Client: My target is a MobA-like NTP transferase domain-containing protein.

Its sequence is: MTAYDALVLAGGAARRLGGVDKPGLAVGGRTLLDRVLAACPDARTVVVVGPERPTERSDLHWTREDPPGGGPVAAVAAGLGQISADRVLLLAADLPFLDGRTVERLLDALAEHDGALLVDAGGRDQPLAGAYRSSALRAALGDLGEPVGLPLRRLLAPLRLVRLADPDGVSYDCDTWEDLELARLRDA

The starting minibinder is: GKEQIEQLIFYVFKAKMIVKVAAKTPESQKFFAEKFIDLLKKILEGPPLQELINMLLDIIRQAQKLSREQGDDDSLSRLQALEAQVEQFKKENS

Where is the site?

Consultant: It spans the target's C-terminal helix, including Leu182, Leu185 and Arg186, and aspartate-rich loops around Ala121 and Tyr172. The structures and every shift in binding described here come from computation, not measurement.

Client: What does I9Y do in the binder's first helix?

Consultant: The calculation is indifferent to it, so the starting design remains the baseline. Ile9 touches the target's Leu182, Leu185 and Arg186, while tyrosine keeps only the latter two. Elsewhere, binder Glu6 slips from target Arg186, and binder Arg78 gains a hydrogen bond to the backbone of target Ala121.

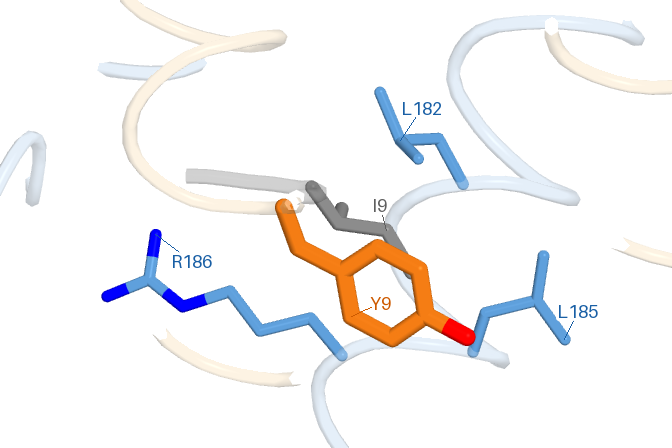
I9Y beside Leu182, Leu185 and Arg186, with the old side chain gray, the new one orange and target residues blue. Dashes in these pictures mark polar contacts in a single prediction; the text goes by what most predictions agree on, which may be fewer bonds.

Client: And K14Q, along the same helix?

Consultant: This substitution is strongly favored by the calculation and joins the baseline. Both side chains rest against target Ala121. The hydrogen bond from binder Arg78 appears again, though it brings no net gain with I9Y. A shorter, neutral side chain may simply fit this loop better.

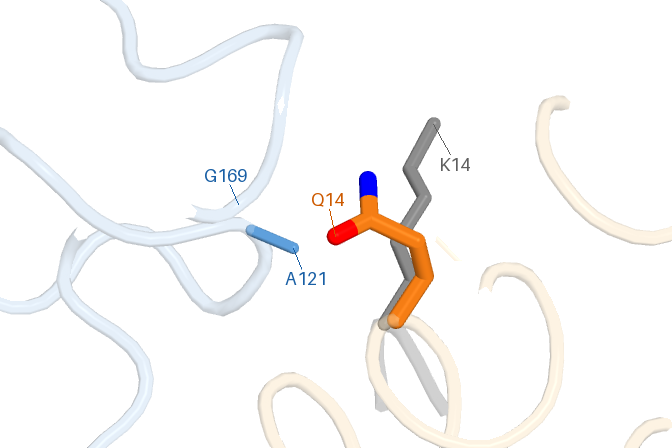
K14Q with target Ala121 and Gly169.

Client: What about E6P together with R78Q, in the fourth helix?

Consultant: The pair is computed to be neutral and is not kept. Proline sits closer to target Arg186 than glutamate does. Gln78 still meets target Gly122 but loses the bond to Ala121. The separate effects could be small or could cancel.

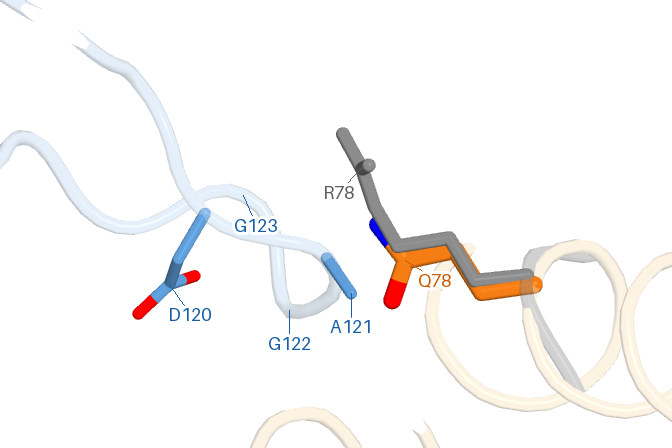
R78Q beside the target loop from Asp120 to Gly123.

Client: Does I18V, in the first helix, matter?

Consultant: It is neither favored nor disfavored, so Ile18 stays. Valine reaches the same target residues, Ala121 and Gly122, suggesting that isoleucine's extra carbon adds little.

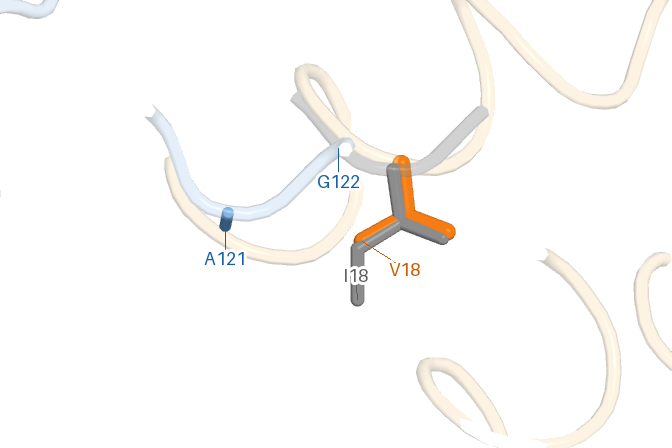
I18V with target Ala121 and Gly122.

Client: How does F13Y fare, midway along that helix?

Consultant: The calculation disfavors it. Phe13 nestles among the target's Phe97, Tyr172, Leu182 and Arg186. Tyrosine retains only Tyr172, hydrogen bonding to its backbone, while binder Met17 loses touch with that residue. The hydroxyl probably suits this largely nonpolar pocket poorly.

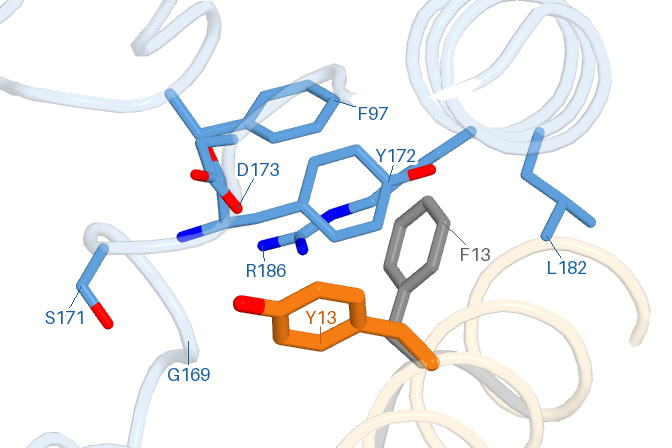
F13Y among target residues including Phe97, Tyr172, Leu182 and Arg186.

Client: What happens with Q14W?

Consultant: It is computed to be highly unfavorable. Tryptophan touches target Ala121 just as glutamine does, so the contacts leave this unexplained. Its bulk may be hard to accommodate.

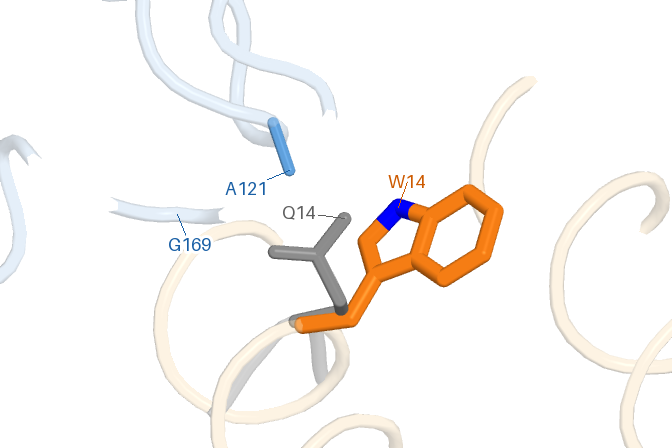
Q14W near target Ala121 and Gly169.

Client: And R78M?

Consultant: This mutant is strongly disfavored. Methionine stays against target Gly122 but cannot donate a hydrogen bond to the Ala121 backbone. The mutant containing Gln78 loses that bond without a net penalty, so the loss of polarity may matter more than the bond itself.

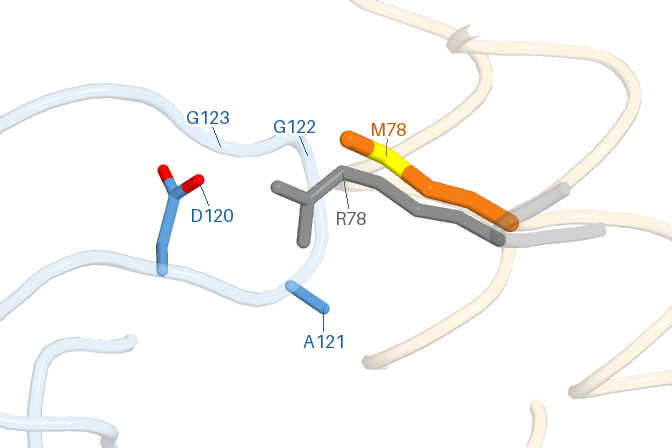
R78M with target Asp120, Ala121, Gly122 and Gly123.

Client: How about Q14F?

Consultant: The calculation disfavors it by a wide margin. Phenylalanine keeps target Ala121 and adds Pro167 and Gly169, but binder Lys16 parts from target Leu182, and binder Met17 from target Tyr172. As with tryptophan, an aromatic ring seems ill suited here, even when it reaches more of the target.

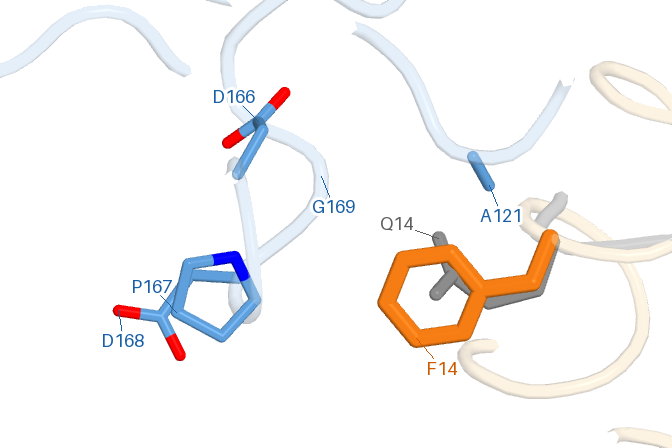
Q14F beside target Ala121 and the stretch from Asp166 to Gly169.

Client: Suppose V21Y in the first helix comes with L40N in the second?

Consultant: Together they are computed to be very unfavorable. Tyr21 keeps valine's contacts with target Gly122 and Arg124 and adds a hydrogen bond to Asp120. Asn40 holds target Glu178 and Leu182 but drops Glu181. Around target Leu182, the binder's Val12 and Lys16 give way to its Ile43 and Leu44. That rearrangement may be costly, but neither substitution can be blamed alone.

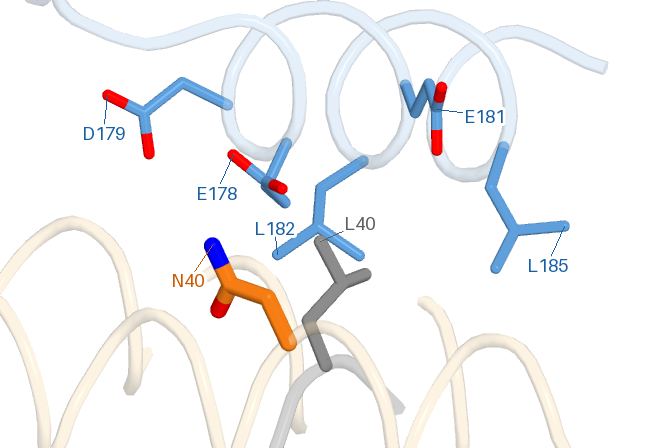
L40N facing target Glu178, Asp179, Glu181, Leu182 and Leu185.

Client: And V21Q by itself?

Consultant: It is disfavored by the calculation. Glutamine trades valine's close fit against target Gly122 and Arg124 for a hydrogen bond to Arg124. Such a bond competes with water and probably fails to repay the lost packing.

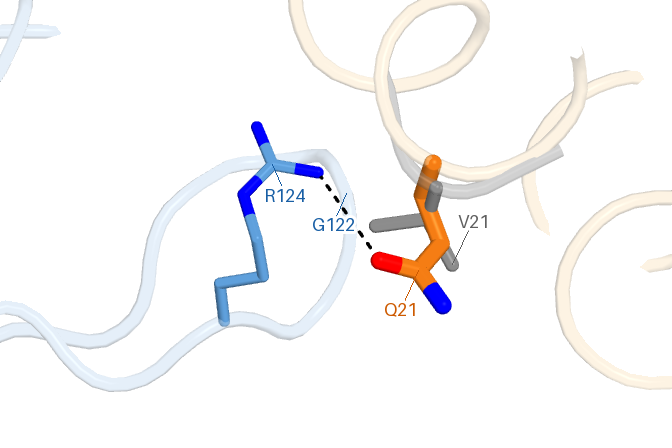
V21Q with target Gly122 and Arg124.

Client: What does F13M give?

Consultant: A computed outcome that is favorable, making this mutant the baseline. Methionine preserves the contacts with target Phe97, Tyr172, Leu182 and Arg186 and also reaches Ala183. Its flexible, nonpolar chain may follow the pocket's shape better than a rigid ring.

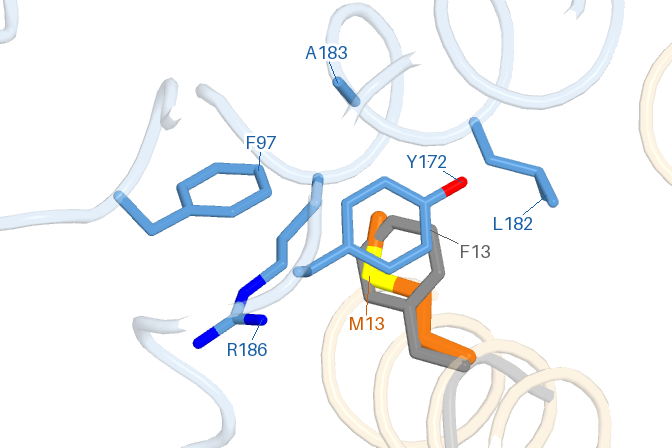
F13M amid target Phe97, Tyr172, Leu182, Ala183 and Arg186.

Client: How does R78E compare with that baseline?

Consultant: It is heavily disfavored. Glutamate gives up both the hydrogen bond to target Ala121 and the contact with Gly122, and only grazes Ala121. A negative charge is plausibly unwelcome near backbone carbonyls and target Asp120.

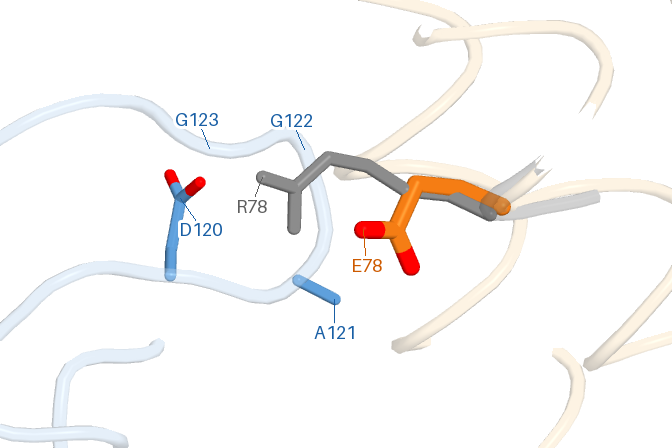
R78E alongside target residues Asp120 through Gly123.

Client: What about V21I with I43F, in the second helix?

Consultant: The calculation finds this pair markedly unfavorable. Ile21 meets target Gly122 and Arg124 as valine does. Binder Ile43 just brushes target Leu185, and phenylalanine there finds no lasting partner on the target. These small differences don't explain the penalty or show which substitution causes it.

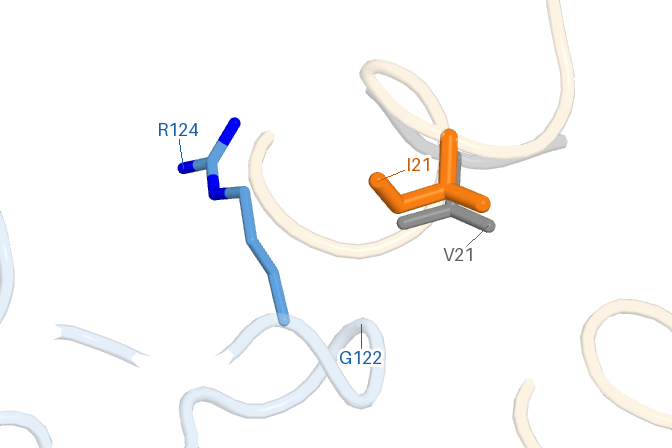
V21I next to target Gly122 and Arg124.

Client: And I37F, also in the second helix?

Consultant: It makes no appreciable computed difference, and the baseline stands. Either side chain leans on target Glu178, so the larger ring gains no new partner.

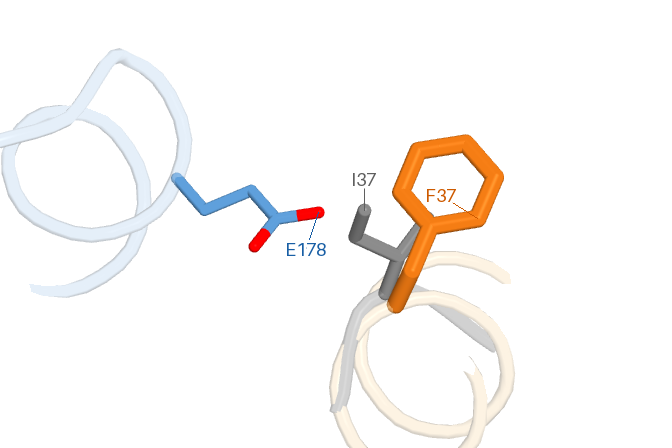
I37F with target Glu178.

Client: What comes of combining E6Q and I9A, early in the first helix?

Consultant: The calculation favors the combination, and both enter the baseline. Where Glu6 only skims the target's C-terminal end, Gln6 settles against Arg186 and hydrogen bonds to the Ala188 backbone. Ala9 keeps target Leu185 and Arg186 but releases Leu182, while binder Ile43 closes in on Leu185. The helices may sit together more comfortably, though the credit cannot be divided.

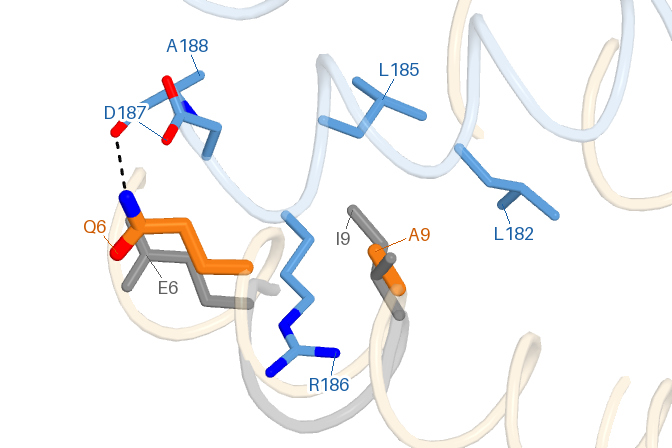
I9A and E6Q with target Leu182 and Leu185 through Ala188.

Client: What is the effect of L40T?

Consultant: It is computed to be about even, so Leu40 stays. Leucine spans target Glu178, Glu181 and Leu182, whereas threonine contacts only Glu178, with a hydrogen bond. Binder Lys16 gains a salt bridge to target Glu178 as binder Lys20 loses one to target Asp175. The exchanges seem to balance.

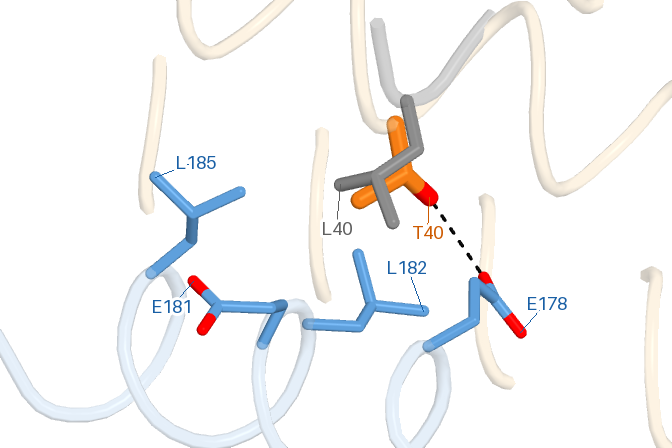
L40T opposite target Glu178, Glu181, Leu182 and Leu185.

Client: Which design comes out best overall?

Consultant: The one carrying E6Q, I9A, F13M and K14Q. The calculation strongly favors it over the start, and its interface is predicted with confidence.

Its sequence is: GKEQIQQLAFYVMQAKMIVKVAAKTPESQKFFAEKFIDLLKKILEGPPLQELINMLLDIIRQAQKLSREQGDDDSLSRLQALEAQVEQFKKENS

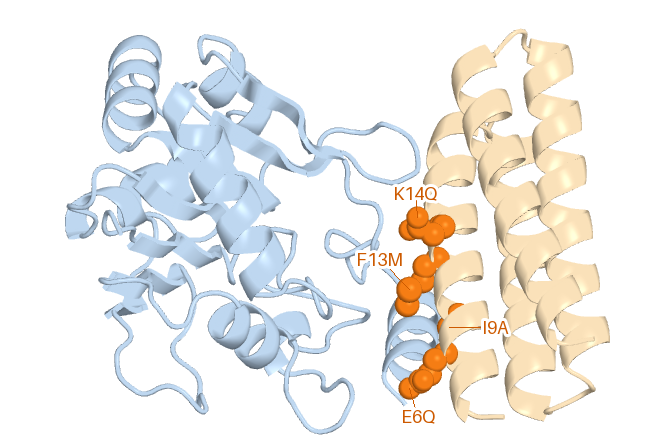
The whole final complex, with the target pale blue, the binder pale orange and side chains that differ from the start as orange spheres.

Client: So what does this target want from a binder?

Consultant: The predictions favor an interface carried mainly by the binder's first helix. They prefer flexible, nonpolar Met13 in the pocket by target Phe97 and Tyr172, and neutral Gln14 and compact Val21 along the target's Ala121 loop. Binder Arg78 bonds to that loop's backbone, though glutamine is tolerated there alongside E6P. Binder Gln6 and Ala9 are favored as a pair, while Lys16 and Lys20, never varied, form modelled salt bridges with target Asp179 and Asp175.

Binder positions 18, 37 and 40 allow some variation. The predictions argue against aromatic rings at 14, tyrosine at 13, glutamine at 21, methionine or glutamate at 78, and the pairs V21Y with L40N and V21I with I43F. At 13 and 21, they favor keeping close nonpolar contact over trading it for a hydrogen bond.